Side-chain changes in a nanobody against a thioesterase domain-containing protein

The surface covered by the nanobody on its target, a thioesterase domain-containing protein, consisted mainly of β-strands and an adjoining stretch of helices and loops. It offered aliphatic side chains, exposed backbone groups and several glutamates. Nothing described here was made or assayed, and all structures and effects on binding were computed.

Target sequence: MNQSTLIADPARSMLAADRSLEGLGIQVLRASEGRATAVLTVTPEMANGHGIAHGGLVFALADTAFAMAANTFGTGIATAEASISYISPARIAEELVASAEVTFHEGRRMIVDVRVRAGERTVAIYRGTGRALRAAD

Starting nanobody: EVQLVESGGGLVQPGGSLTLSCAASGFDFKKKVMAWYRQAPGKKRELVAGIFRSSSRFYMDSVKGRFTISRDNAKNSVYLQMNSLRAEDTAVYYCATSLRTGGRWQMVWGQGTLVTVSS

Computed backbone of the complex, before any changes:
């Protein structure tokens, strides 16, 4: 059972300990083999005065998918750099899917690409660089 | 007591159709994004489609236009309508979601239902 299933053990441990996801309403649906899928529904509390989700919340969703994908290879992967391009606005009631894929992994470094979509429309493109940390303690 | 029970699998010819069902209990079903996954022989389990509480849907590219996910919140059920089936769709199909239990997230799975697409 296990397995190398939809959420690999290191990512599952990180996900289980991450209390921030509960407050943001992010649900992780996959984290294995360098890939992750996370989802979020935009609520009024997330939006600015124009009904558009704050970019920081879209970033948080993408960053969650990045972190889950990166940690499928080992616990303790930290974000070294991240960038996001906001392609189109995310509006209240829109339902966002972030799909992450590790596209480079050598030594302690990895690069993860994330695409955030509302339906077929691209909301954001994110690239993060992760770096392995030593075990906690 | 969290349970997910899939049904509706079977043997079907290429180009045929099947509808899978998943009955859920033991959690607040209508608040969760629900999803279908599949596992082909010798392969790892993969996400196929998901559906939000509002009934908005998303699909992996290989099934777009052929599969339709739906839900009935009154019946705590999720469905997968599979049309234009191909041999490569042969797999055990699972209904699942992620839940936070005791401060921990975990995936909850059904037992799966087998779909075989063969001449």
């Amino acid at each position: 059972m296990n397995q190398s299933t939809l959420i690999a053990d290191p990512a599952r441990s990180m996900l289980a300990a991450d209390r921030s996801l509960e407050g943001l309403g992010i649900q992780v649906l996959r984290a294995s083999e360098g890939r992750a899928t996370a989802v979020l529904t935009v609520t009024p509390e997330m939006a600015n005065g124009h009904g558009i989700a704050h970019g920081g919340l879209v970033f948080a969703l993408a960053d969650t998918a990045f972190a889950m994908a990166a940690n499928t290879f080992g616990t303790g992967i930290a974000t070294a750099e991240a960038s996001i391009s906001y392609i189109s606005p995310a509006r209240i009631a829109e339902e966002l899917v972030a799909s992450a894929e590790v596209t480079f992994h050598e030594g302690r470094r990895m690069i993860v690409d994330v695409r955030v979509r509302a339906g077929e429309r691209t909301v954001a493109i994110y690239r993060g660089t992760g770096r392995a940390l030593r075990a906690a303690d | 007591e969290v349970q997910l029970v899939e049904s509706g699998g079977g043997l079907v010819q290429p180009g045929g159709s099947l509808t899978l069902s998943c009955a859920a209990s033991g959690f607040d079903f209508k608040k969760k994004v629900m999803a279908w996954y599949r596992q082909a022989p010798g392969k790892k389990r993969e996400l196929v489609a998901g559906i939000f509480r509002s009934s908005s849907r998303f699909y992996m590219d290989s099934v777009k236009g052929r599969f339709t996910i739906s839900r009935d919140n009154a019946k705590n059920s999720v469905y997968l309508q599979m049309n234009s089936l191909r041999a490569e769709d042969t797999a055990v199909y699972y209904c699942a979601t992620s839940l936070r239990t005791g401060g921990r997230w975990q995936m909850v799975w059904g037992q799966g239902t087998l779909v075989t697409v063969s001449s």

Numbering runs sequentially along each chain rather than by an antibody scheme, and residues belong to the binder unless marked as the target's. Initially, CDR2 lay over target V39, E95 and V97, while CDR3 reached target L15, E22 and Q27. Each variant was compared with the parent sequence, the best design up to that point.

(1) F52->N/R104->F decreased predicted affinity. In CDR2, F52 had rested against target V39, E95 and V97, whereas R104 in CDR3 only grazed target A16. The variant could not be placed reliably. Losing the nonpolar ring at 52 was a plausible cause, but neither change was isolated.

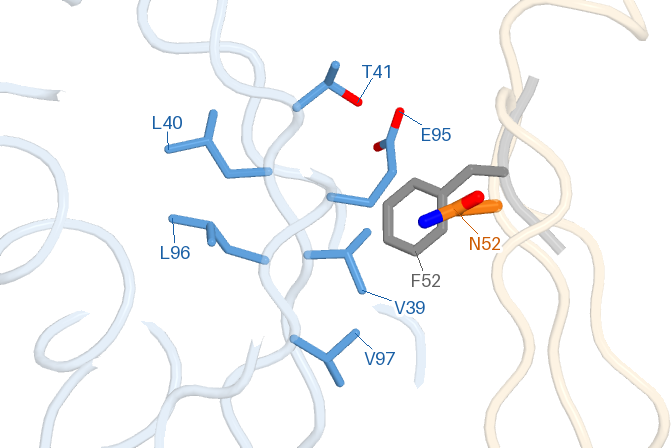
F52->N beside target V39, E95 and V97, with the old side chain gray, the new one orange and target residues blue. In every panel, a dashed line is a polar contact in that particular model; the discussion ignores those that don't recur across predictions.

(2) With F52->R/S56->K, predicted affinity fell. In CDR2, S56 had hydrogen-bonded to target E95. Although positive side chains might complement that glutamate, no dependable binding geometry emerged, suggesting that charge could not replace the ring's packing and the serine's bond.

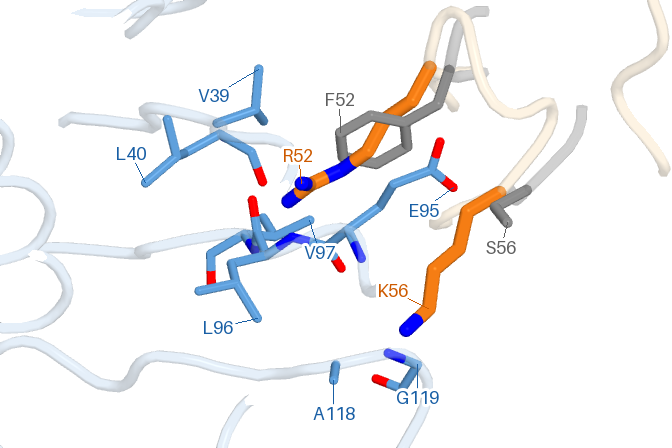
F52->R/S56->K overlaid on the parent's pose, near target V39, E95 and V97.

(3) K32->Q/W105->M left predicted affinity about the same. Position 32 in CDR1 remained at the edge of target Q27. In CDR3, methionine gave up the tryptophan's packing against target L15 and only brushed target E22, so the indole appeared dispensable.

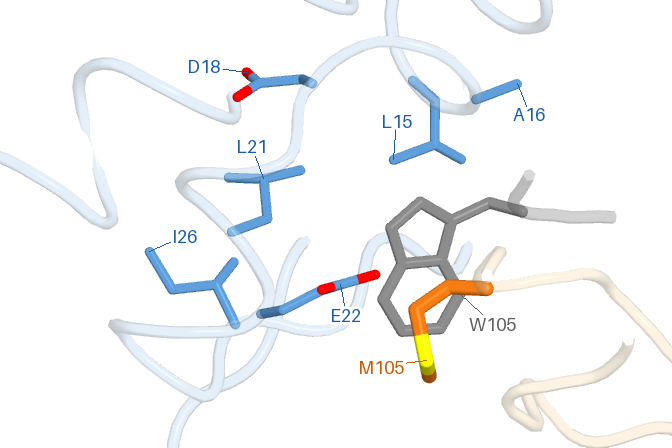
W105->M near target L15 and E22.

(4) F52->L alone lowered predicted affinity. No reliable pose was found. Leucine is nonpolar but smaller than phenylalanine, and in this background it may have covered target V39, E95 and V97 inadequately.

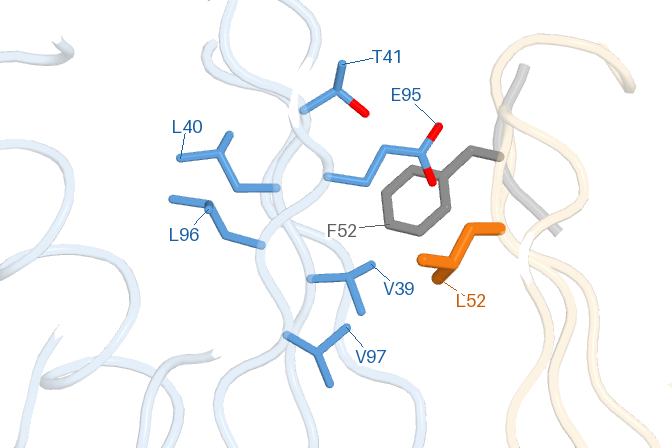
F52->L beside target V39, E95 and V97.

(5) F52->L/R100->F/W105->Q produced a large increase in predicted affinity and became the parent sequence. In CDR3, F100 traded a salt bridge to target E22 for packing against target L21, E22 and Q27. Q105 lay against target Q27 and V28 instead of L15, hydrogen-bonding to the V28 backbone. The pose shifted, with L52 touching target V39 and E95, the R53 and S54 backbones bonding to target E95, and V33 losing its bond to target Q27. Since F52->L alone had been unfavorable, the gain probably depended on one or both CDR3 changes.

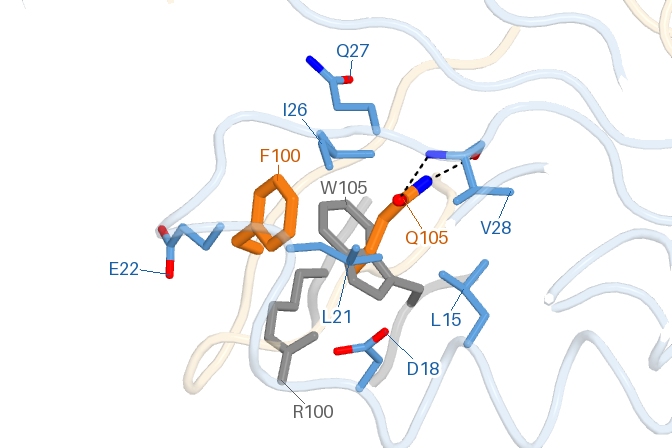
R100->F/W105->Q with target L15, L21, E22, Q27 and V28.

(6) V33->N/S98->R/R104->S sharply decreased predicted affinity. V33 in CDR1 had contacted target L29, S98 in CDR3 had hydrogen-bonded to target Q27, and R104 had lain against target A16 and R19. The variant's placement was uncertain. Added polarity at 33 or bulk at 98 could have interfered, but the effects were not separated.

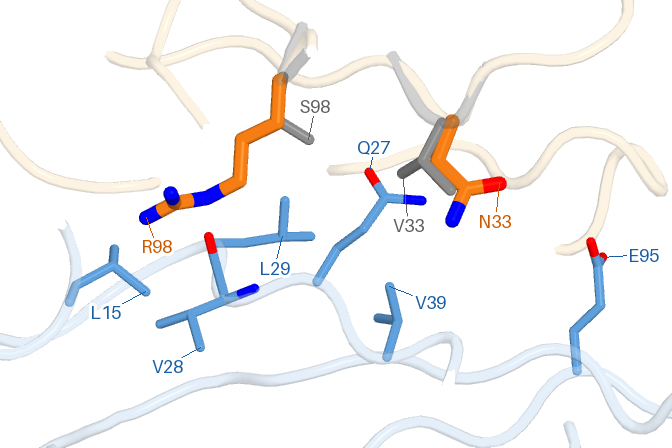
V33->N/S98->R overlaid on the parent's pose, near target Q27 and L29.

(7) After R53->P/R104->I/Q105->N, predicted affinity dropped steeply. No trustworthy pose remained. Proline lacks the backbone NH with which R53 could bond to target E95, and the shorter asparagine might not reach the target V28 backbone. Either loss could have contributed.

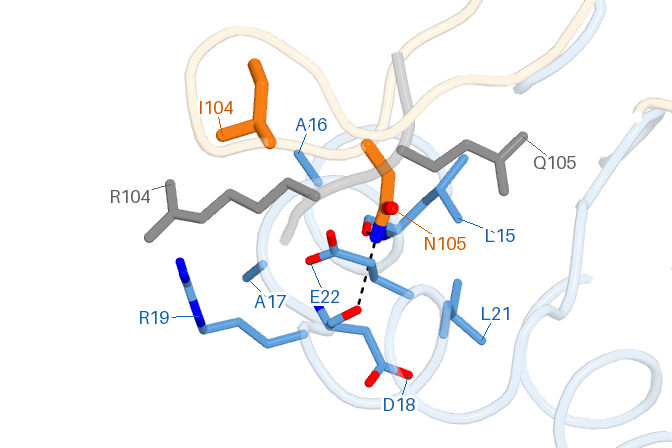
R104->I/Q105->N near target L15, A16, R19 and L21.

(8) R104->I alone made little difference to predicted affinity. Isoleucine removed a positive charge near target R19 and spread its contacts across target A16, A17, D18 and R19, without net benefit. This pointed to the other changes as the likelier problem in variant 7.

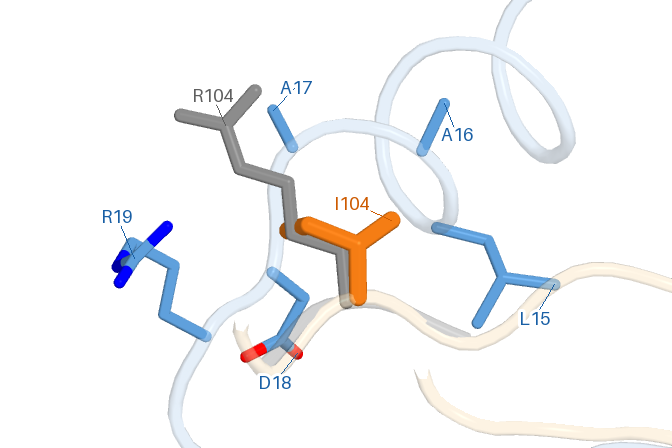
R104->I alongside target A16, A17, D18 and R19.

(9) With S56->T, predicted affinity held roughly steady. Serine had scarcely reached target E95 in this parent, whereas threonine packed against it and bonded through both backbone and side chain. L52 also gained contact with target V97. The extra contacts brought no clear advantage, and the change was not kept.

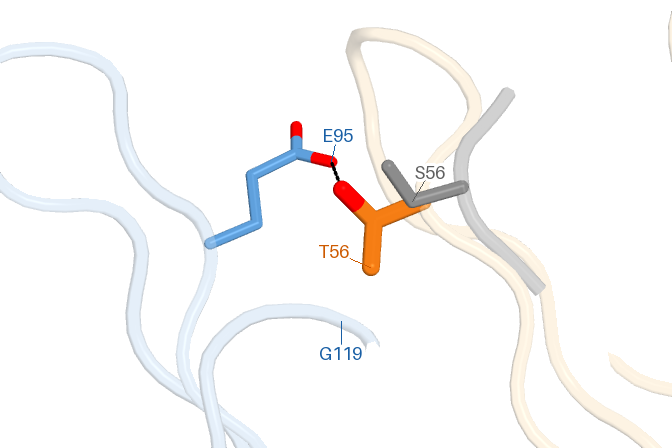
S56->T near target E95 and G119.

(10) R104->M caused a large decrease in predicted affinity. Methionine kept contact with target A16 but not R19. Elsewhere, F58, M60 and F100 lost packing against target V39, R30 and Q27, respectively, while V33 and L52 gained contacts. Because uncharged isoleucine had been tolerated, this rearrangement seemed a likelier cause than the loss of charge.

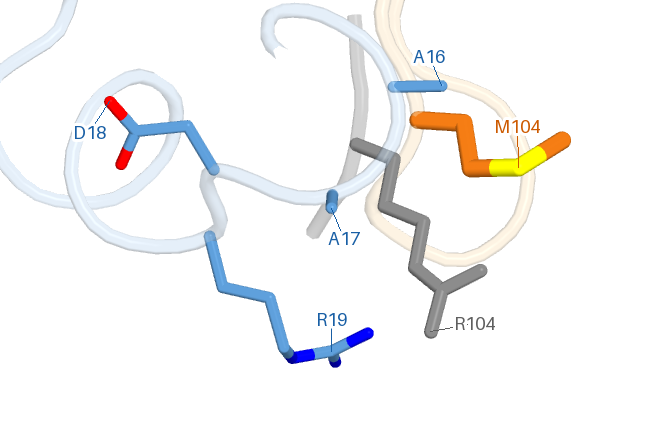
R104->M alongside target A16 and R19.

(11) Q105->F/V108->T greatly reduced predicted affinity. The complex could not be modelled with confidence. V108 in CDR3 had only skimmed target N2, whereas Q105 had bonded to the target V28 backbone. A phenyl ring cannot supply that bond, which offered a plausible explanation, though not an isolated one.

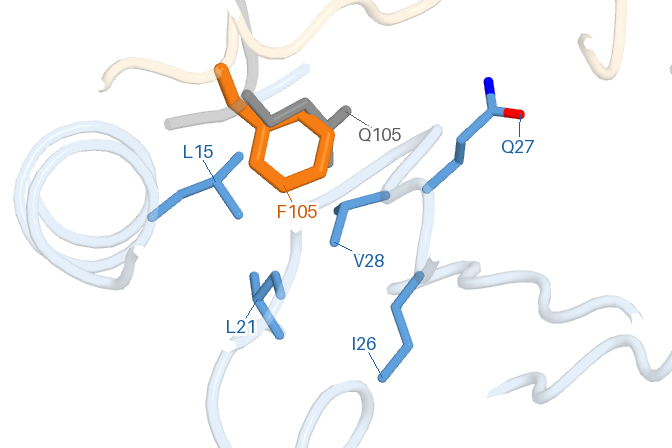
Q105->F near target L15, Q27 and V28.

(12) F58->V increased predicted affinity and was carried forward. This CDR2 ring had spanned target L29, T37, V39 and V97, of which valine retained only V97. S56 gained backbone and side-chain hydrogen bonds to target E95, while S54 exchanged its side-chain bond for packing. The smaller residue may have let CDR2 settle more favorably around the glutamate.

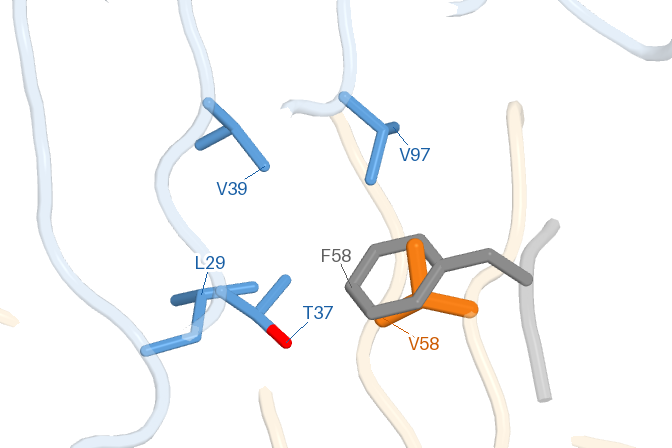
F58->V with target L29, T37, V39 and V97.

(13) For F100->Y, predicted affinity was essentially unchanged. Tyrosine preserved the packing against target L21 and E22 and added a hydrogen bond to the target I26 backbone, while G103 gained a backbone bond to target E22. The shared ring apparently mattered more than the hydroxyl, and F100 was retained.

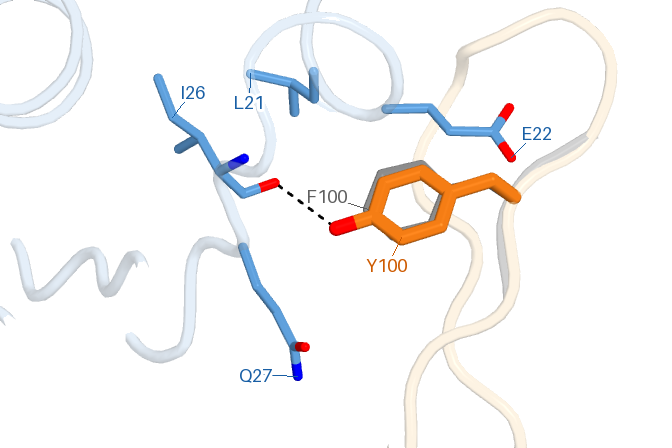
F100->Y beside target L21, E22 and I26.

(14) V33->Y/S56->T/G103->Y led to a steep fall in predicted affinity. No reliable placement was obtained. V33 had sat against target Q27 and L29, and G103 in CDR3 had lightly touched the target from D18 to E22. Tyrosine could have crowded either site, whereas T56 had been tolerated earlier.

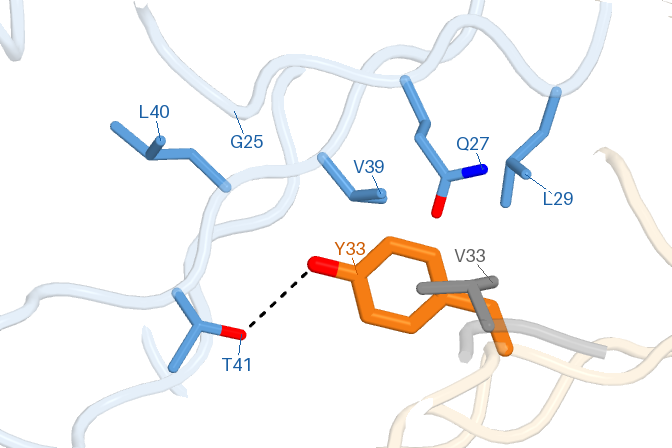
V33->Y near target Q27, L29 and V39.

(15) S56->T/S98->P raised predicted affinity, and both changes entered the parent sequence. T56 kept the serine's bonds to target E95, and S54 regained its side-chain bond there. P98 packed against target Q27, which S98 had only brushed, while V33 and Q105 lost their packing on it. Proline may have stiffened CDR3 in a useful shape. The neutral result for S56->T in variant 9 fitted that reading, but came from a different parent.

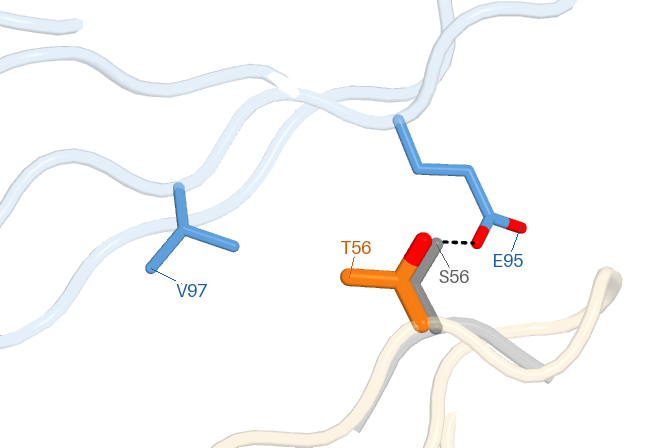
S56->T beside target E95 and V97.

(16) The reversion F100->R strongly decreased predicted affinity. Arginine touched target L21 and bonded to the target I26 backbone, but lost the packing against target E22 and Q27 and did not recover its original salt bridge. The pose shifted, and R104 and W109 lost contact with target R19 and M1, respectively. This supported a preference for an aromatic ring at 100.

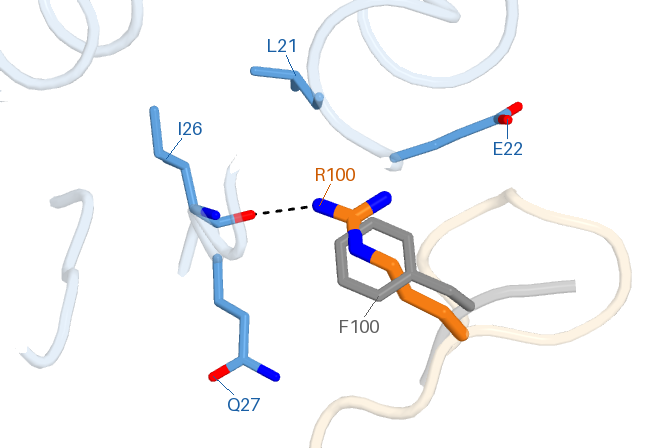
F100->R with target L21, E22, I26 and Q27.

(17) S54->M/R104->P had no appreciable effect on predicted affinity and was not adopted. M54 in CDR2 kept the backbone bond and packing with target E95 but lost the hydroxyl bond. P104 removed the like-charge pairing with target R19 and contacted target A16 through R19. The changes may each have been neutral or may have offset one another.

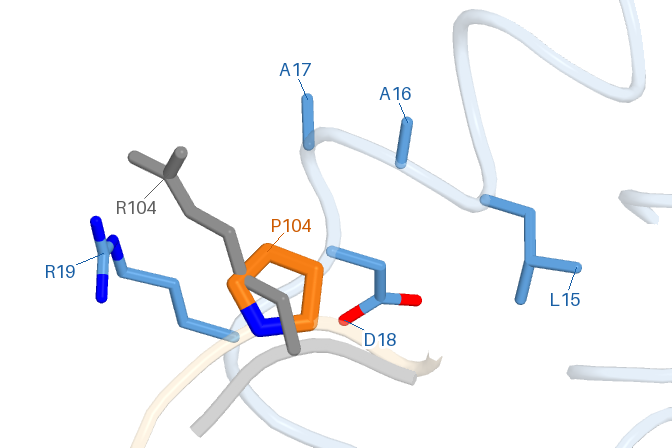
R104->P alongside target A16, A17, D18 and R19.

The best design was variant 15, which carried F52->L/S56->T/F58->V/S98->P/R100->F/W105->Q. Its interface was modelled with confidence, and its predicted affinity was far above that of the starting nanobody.

Final sequence: EVQLVESGGGLVQPGGSLTLSCAASGFDFKKKVMAWYRQAPGKKRELVAGILRSSTRVYMDSVKGRFTISRDNAKNSVYLQMNSLRAEDTAVYYCATPLFTGGRQQMVWGQGTLVTVSS

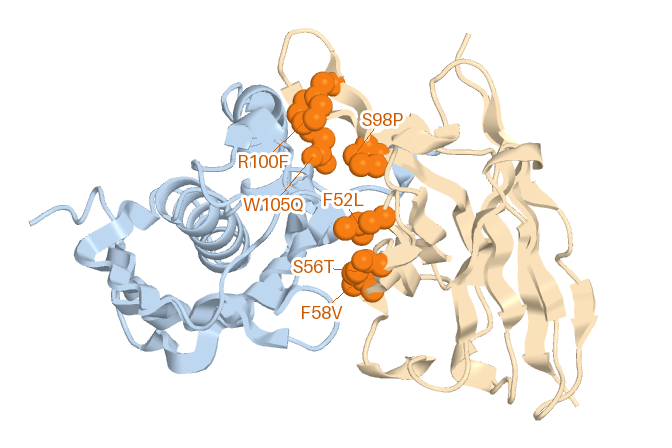
The final complex, with the target pale blue, the binder pale orange and side chains that differ from the start as orange spheres.

Overall, the predictions favored a binder that surrounded target E95 with hydrogen bonds from the backbones of 53, 54 and 56, supported by small hydroxyl side chains. Nearby, they favored valine at 58 against target V97 and a nonpolar residue at 52 against target V39, with leucine succeeding only alongside the CDR3 changes. In CDR3, the preferred arrangement had an aromatic ring at 100 against target L21 and E22, glutamine at 105 bonding to the target V28 backbone, and proline at 98 against target Q27, although only position 100 was examined alone.

The predictions argued against arginine at 100 and methionine at 104. Less directly, combined changes counted against polar or positive residues at 52, proline at 53, asparagine or tyrosine at 33, bulky residues at 98 or 103, and asparagine or phenylalanine at 105. Extra contacts or hydrogen bonds did not by themselves ensure higher predicted affinity.